The target is a RidA family protein from Alphaproteobacteria.

Target sequence: MSDHRQINPPGFEGYVDDWQMSPGLVANGFLFLTGMTGHFADKPGAPPTPEDQARIAFERVAAVLEEAGCGWSDVVEMTSYHVDIHETLPSFRTVRARVVTQPFPAWTAIGVAALATPGVMHEVRVVARVPDTAPYDHARDV

Starting binder sequence: SRRQFDSVDDLTPEEFRELAEAARALARMIVEAAGGRLSEEEIRLILRFEFRPYAADRGGSPAAFQELFARVFEQ

Structure prediction before any mutation:
Amino acid sequence: MSDHRQINPPGFEGYVDDWQMSPGLVANGFLFLTGMTGHFADKPGAPPTPEDQARIAFERVAAVLEEAGCGWSDVVEMTSYHVDIHETLPSFRTVRARVVTQPFPAWTAIGVAALATPGVMHEVRVVARVPDTAPYDHARDV
Amino acid sequence: SRRQFDSVDDLTPEEFRELAEAARALARMIVEAAGGRLSEEEIRLILRFEFRPYAADRGGSPAAFQELFARVFEQ
Repeated sequence: MSDHRQINPPGFEGYVDDWQMSPGLVANGFLFLTGMTGHFADKPGAPPTPEDQARIAFERVAAVLEEAGCGWSDVVEMTSYHVDIHETLPSFRTVRARVVTQPFPAWTAIGVAALATPGVMHEVRVVARVPDTAPYDHARDV
Repeated sequence: SRRQFDSVDDLTPEEFRELAEAARALARMIVEAAGGRLSEEEIRLILRFEFRPYAADRGGSPAAFQELFARVFEQ
């Protein structure tokens, strides 16, 4: 049996089914998330602004965190990727500031020429520490 | 509160129209942003990926999503 645990919230089936990647994967007490981006469907007929994309990307991160039993305070490392970083990073920082909590994660923000989906301006990847819940394991503590 | 559905036949006409309109609007945005640089197959793959969360949030099972996608795009 694999000692890795896949985290797959409702609606994230496409990561596994279409792209062969896990929305989240728990290994050795840490949760590794796939990079999350904004999606458009919240407002059909109107492309999301970079700020809206940032908000949606963080909502997707939060969904995976929640499914794994994590909160924002469990996030230890964040890498974010930005098309047109000098134009798009300021509003991204504003959105990020609304969600991250103490202790703040280590953070790297990188400018890139493009992301995989056309029109996507932000991608956010995090690593979180999964809270200790193993008191129900017969092998624990002994 | 979301209700679950396993087939497009479980949707009211209004629910189907809303989902279909959202899917088509997303497709137009992806095609426009691609600017002719992606094949039709690649665009369909991206569209499937980007639309799944929207459909699931409205109660669609994986089977219902496949049926909806086929009805809207593969006719």

All structures here were modeled, so every effect on binding is a prediction and not a measurement.

The first step, P53->M in the binder's second helix, was predicted to strengthen binding. The starting design had no reliable docked arrangement, whereas M53 settled against target F12 and R60. Methionine probably supplied a flexible nonpolar surface, and removing proline may also have steadied the helix. This design became the template.

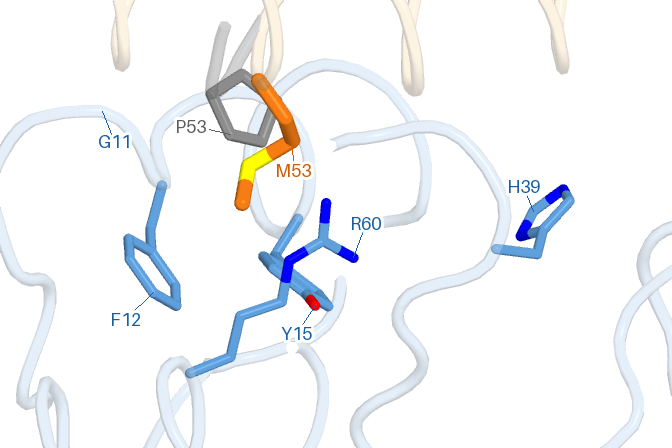
P53->M beside target F12, Y15 and R60, with the old side chain in gray, the new one in orange and target residues in blue. These views use one predicted model apiece and draw its polar contacts as dashes; only those that persist from model to model count as bonds in the text.

A33->E + L38->M left predicted binding about the same. In the first helix, E33 kept alanine's contact with target P118 and also reached G119, while M38, in the following loop, lay against P118 as leucine had. Neither edit was kept.

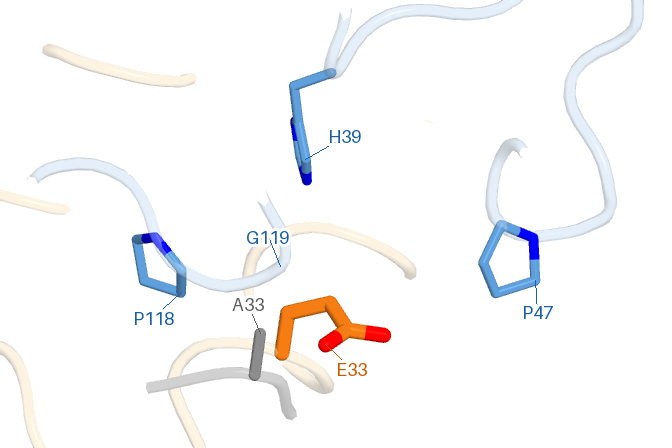
A33->E near target P118 and G119.

A33->Q + A56->P + P62->E was expected to hurt. Q33 only grazed target P118, which alanine had rested against. P56 stayed at the margin near target G11, and position 62 lost its faint contact with target E13. A proline within the second helix may have strained it, though no edit could be singled out.

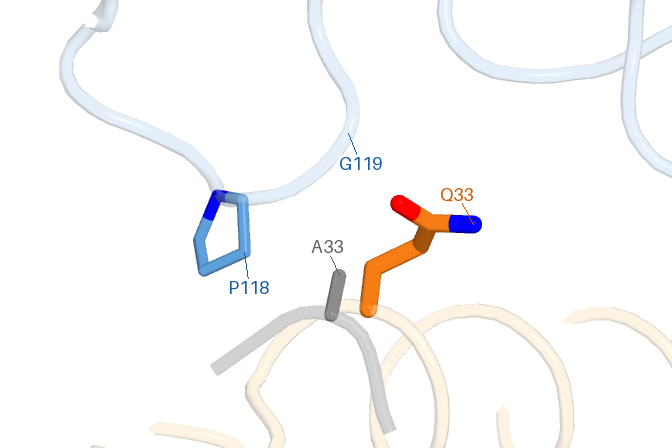
A33->Q near target P118 and G119.

Binding was predicted to weaken with A34->G + R52->S. Position 34 brushed target P118 either way. R52, however, had lain against target E13 and formed a salt bridge with target D18, while the short, neutral serine merely skimmed G11. Losing that charge pair was a plausible cause, as was glycine's tendency to loosen helices.

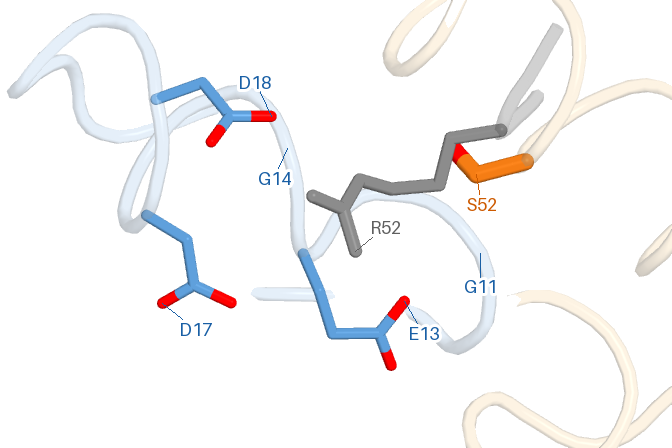
R52->S with target G11, E13 and D18.

The single edit E50->M was predicted to weaken binding greatly. Glutamate in the second helix had rested against target F40, and with methionine the binder could no longer be placed reliably. Since methionine can also pack against a ring, the result suggested that the carboxylate itself mattered.

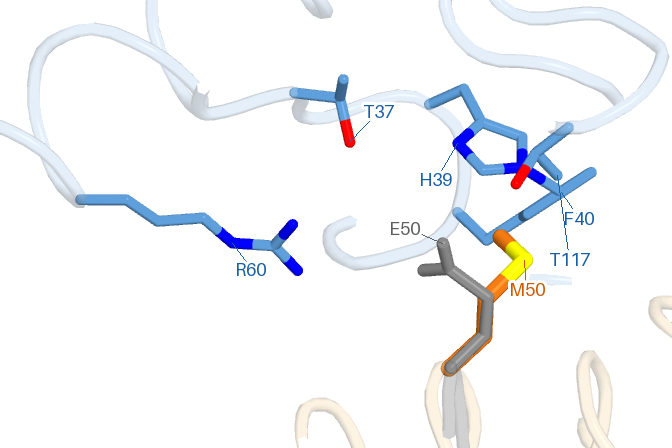
E50->M, laid onto the earlier design's pose, near target H39, F40 and R60.

R52->M, also made alone, was expected to hurt. Arginine's contacts with target E13 and D18 gave way to an uncertain docking. Methionine offers much of arginine's reach without its charge, so, as with serine, the inference was that this acidic patch preferred a positive partner.

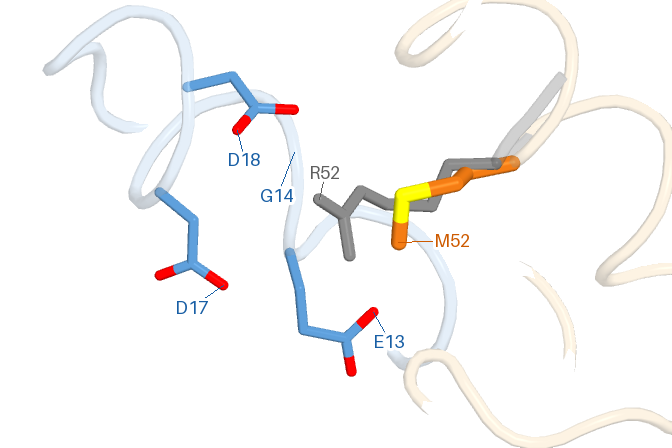
R52->M beside target E13 and D18.

Weaker binding was predicted for M29->E + I30->M + L45->E. M30 gained a contact with target H39, but E29 kept only P47 of methionine's target partners, A46 and P47. E45 gave up leucine's packing against target D18 and W19. Replacing nonpolar side chains with acids may have outweighed the gain, and the template still carried only P53->M.

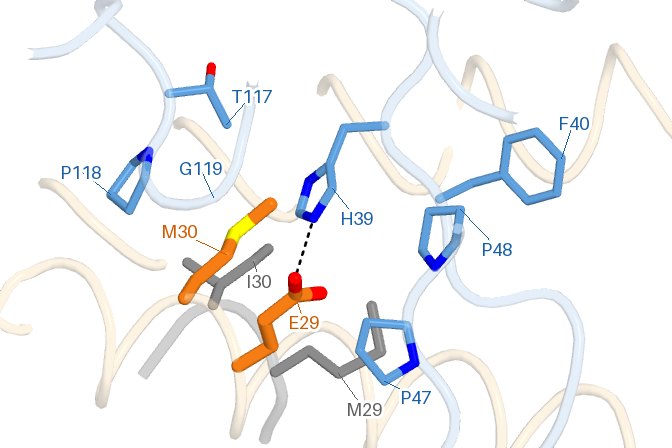
M29->E and I30->M near target H39, P47 and P118.

E18->D + M29->F + M53->L was expected to help. Binder D18 met target P44, where glutamate had made no lasting contact. F29 exchanged target A46 and P47 for H39, P48 and G119, and L53 added Y15 to its partners F12 and R60. Nearby, binder L26 came to rest on target H39. An aromatic ring plausibly suited the histidine and proline surfaces, although the credit could not be divided. All three edits entered the template.

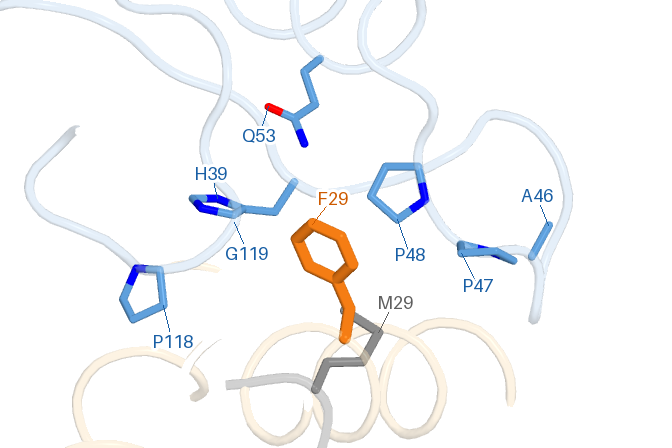
M29->F among target H39, P48 and G119.

For A34->M + F51->M + A56->S, the prediction was much weaker binding. A34 had sat against target P118, F51 against F40, and A56 lightly against P10 and G11, but the variant had no dependable pose. Crowding at position 34 or loss of the ring at 51 could each have contributed.

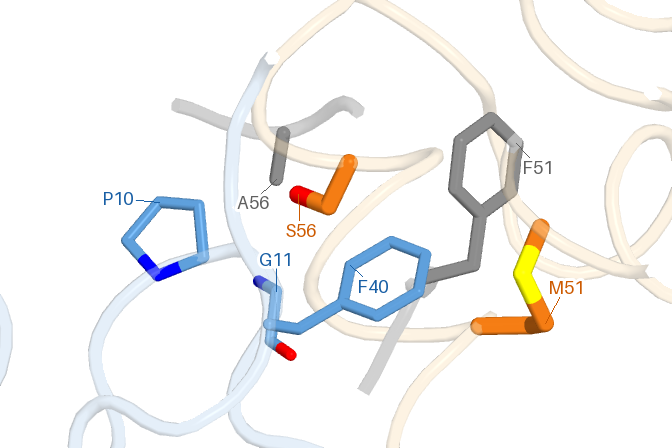
A56->S and F51->M with target P10, G11 and F40.

A27->E + L53->M + A55->V was predicted to strengthen binding. M53 touched the same target residues as leucine, F12, Y15 and R60, and positions 27 and 55 stayed clear of steady contact. Binder L45 and F51 actually lost their packing against the target, so the contacts did not explain the gain. The template took on all three edits.

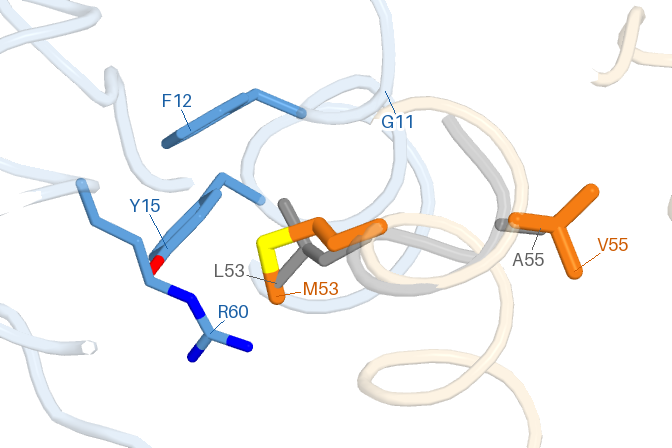
L53->M and A55->V near target F12, Y15 and R60.

L38->E + M53->D + A56->S was expected to hurt badly. Leucine had covered target P118, methionine had filled the site at F12, Y15 and R60, and alanine had grazed P10 and G11. Afterward, no convincing complex emerged. Burying acids against nonpolar rings was a likely cost, even with target R60 nearby, though A56->S could not be excluded.

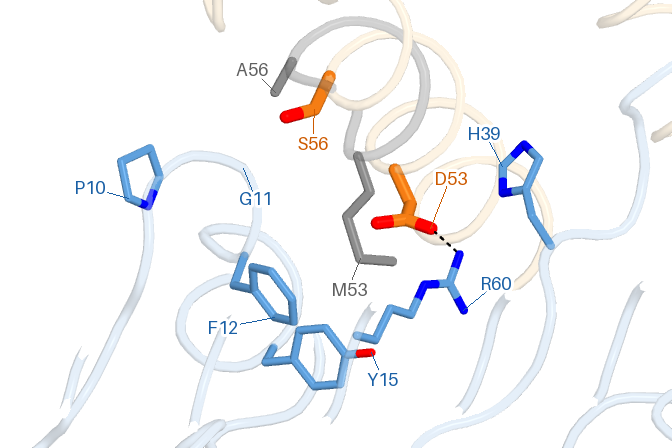
M53->D and A56->S with target G11, F12, Y15 and R60.

A large loss of binding was predicted for I30->Q + L38->Y + F49->I. Q30 replaced isoleucine's light contacts with a hydrogen bond to the target's P118 backbone, and Y38 added one to the A116 backbone. I49 still met target G14, Y15 and W19, but without an aromatic ring. Meanwhile, binder F29 lost target H39, and binder R28 lost its hydrogen bond to the G45 backbone. The new polar contacts apparently did not make up for the disturbed fit.

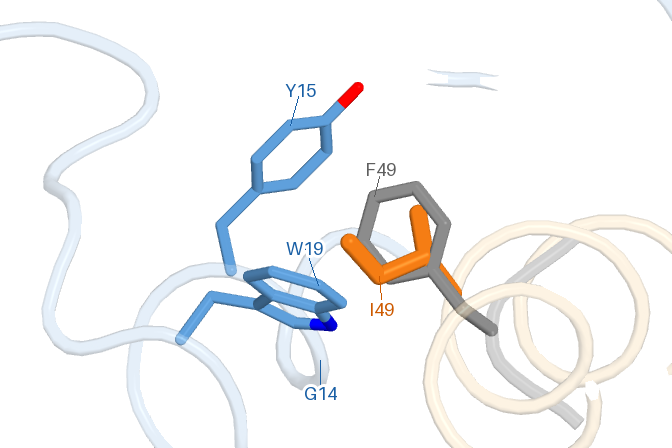
F49->I against target G14, Y15 and W19.

On its own, A34->I was predicted to weaken binding. Isoleucine touched target P118 as alanine had, but the binder shifted, and its D18 and E21 left target P44. The branched side chain was probably too bulky for this close approach at the end of the first helix.

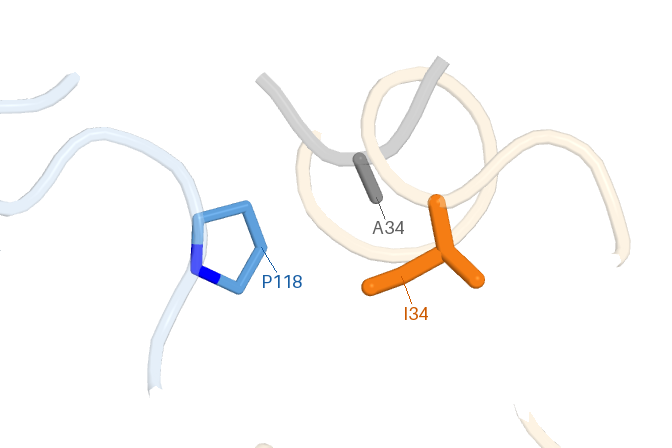
A34->I beside target P118.

A22->Q + M53->W was expected to hurt. Q22 met target P44 in place of alanine's partner F40, while W53 retained F12, Y15 and R60. The binder moved, pulling its D18 and E21 off target P44 and its A25 off G45. Either larger side chain could have displaced it.

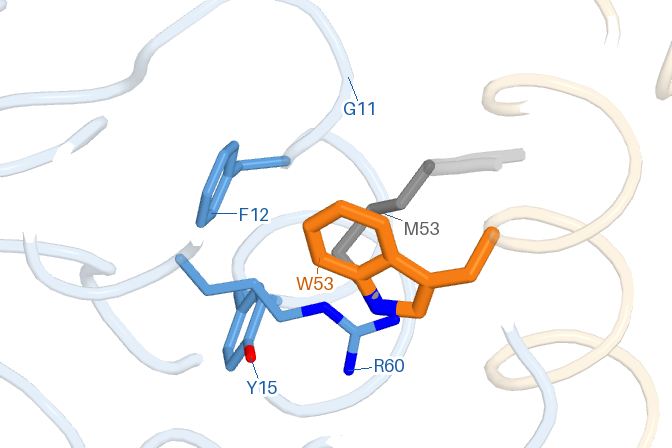
M53->W with target F12, Y15 and R60.

Stronger binding was predicted for L19->F + L45->N. Neither position, in the first and second helices respectively, held a steady target contact before or after, and binder A22 lost its contact with target F40. The benefit may have come indirectly through the binder's own fold, since the interface offered no explanation. Both edits joined the template.

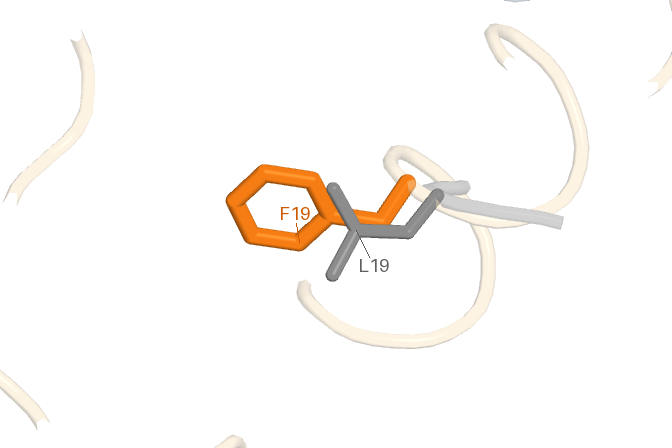
L19->F, with no target residue close enough to be drawn.

F29->E was predicted to weaken binding sharply. Glutamate formed a hydrogen bond to the target's G45 backbone but surrendered the ring's packing against H39, P48 and G119. The binder shifted, and its D18, E21 and A25 lost their contacts with target P44 and G45. This isolated edit suggested that position 29 needed nonpolar bulk, consistent with the earlier step containing M29->E.

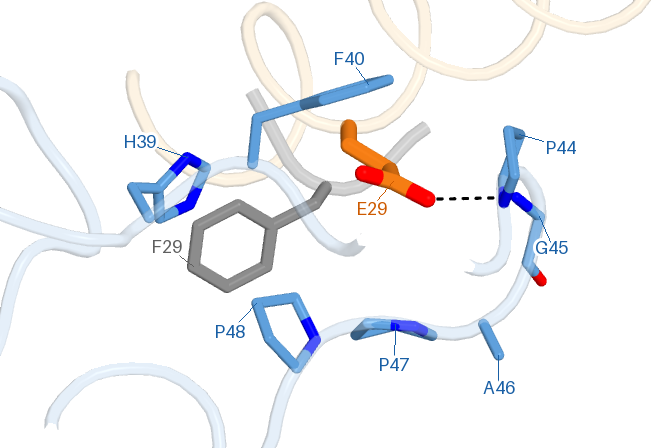
F29->E near target H39, G45 and P48.

The best design was therefore the template carrying E18->D + L19->F + A27->E + M29->F + L45->N + P53->M + A55->V. It had a confidently modeled interface and was predicted to bind far better than the start.

Final binder sequence: SRRQFDSVDDLTPEEFRDFAEAARALERFIVEAAGGRLSEEEIRNILRFEFRMYVADRGGSPAAFQELFARVFEQ

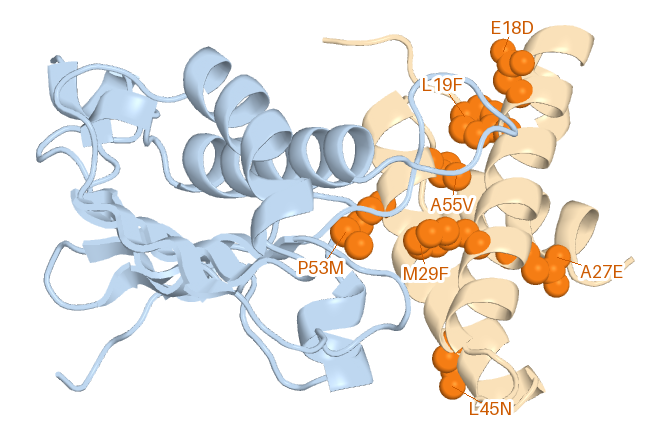
The final complex, with the target in pale blue, the binder in pale orange and side chains that differ from the start as orange spheres.

For this target, the predictions favored a binder that presented nonpolar side chains from two helices. On the first, they favored aromatic F29 against target H39, P48 and G119, and a small alanine at 34 against P118, which binder A33 and the loop's L38 also covered. Binder L26 lay on target H39 and F40, while D18, E21, A25 and R28 lined the target's P44 and G45.

On the second helix, they favored methionine or leucine at 53 against target F12, Y15 and R60, alongside binder F49 on target Y15 and W19. Charge was preferred at two positions. In the final model, binder E50 hydrogen-bonded to target H39 and formed a salt bridge with R60, a likely reason methionine could not replace it. Binder R52 lay against target G11 and E13, though its earlier salt bridge was absent.

The predictions argued against an acid at binder position 29, bulk at 34, proline at 53 and removal of the charge at 50 or 52. Less certainly, because those edits came in combination, they disfavored aspartate or tryptophan at 53 and loss of the ring at 49. New hydrogen bonds to the target's backbone did not rescue designs that gave up established packing.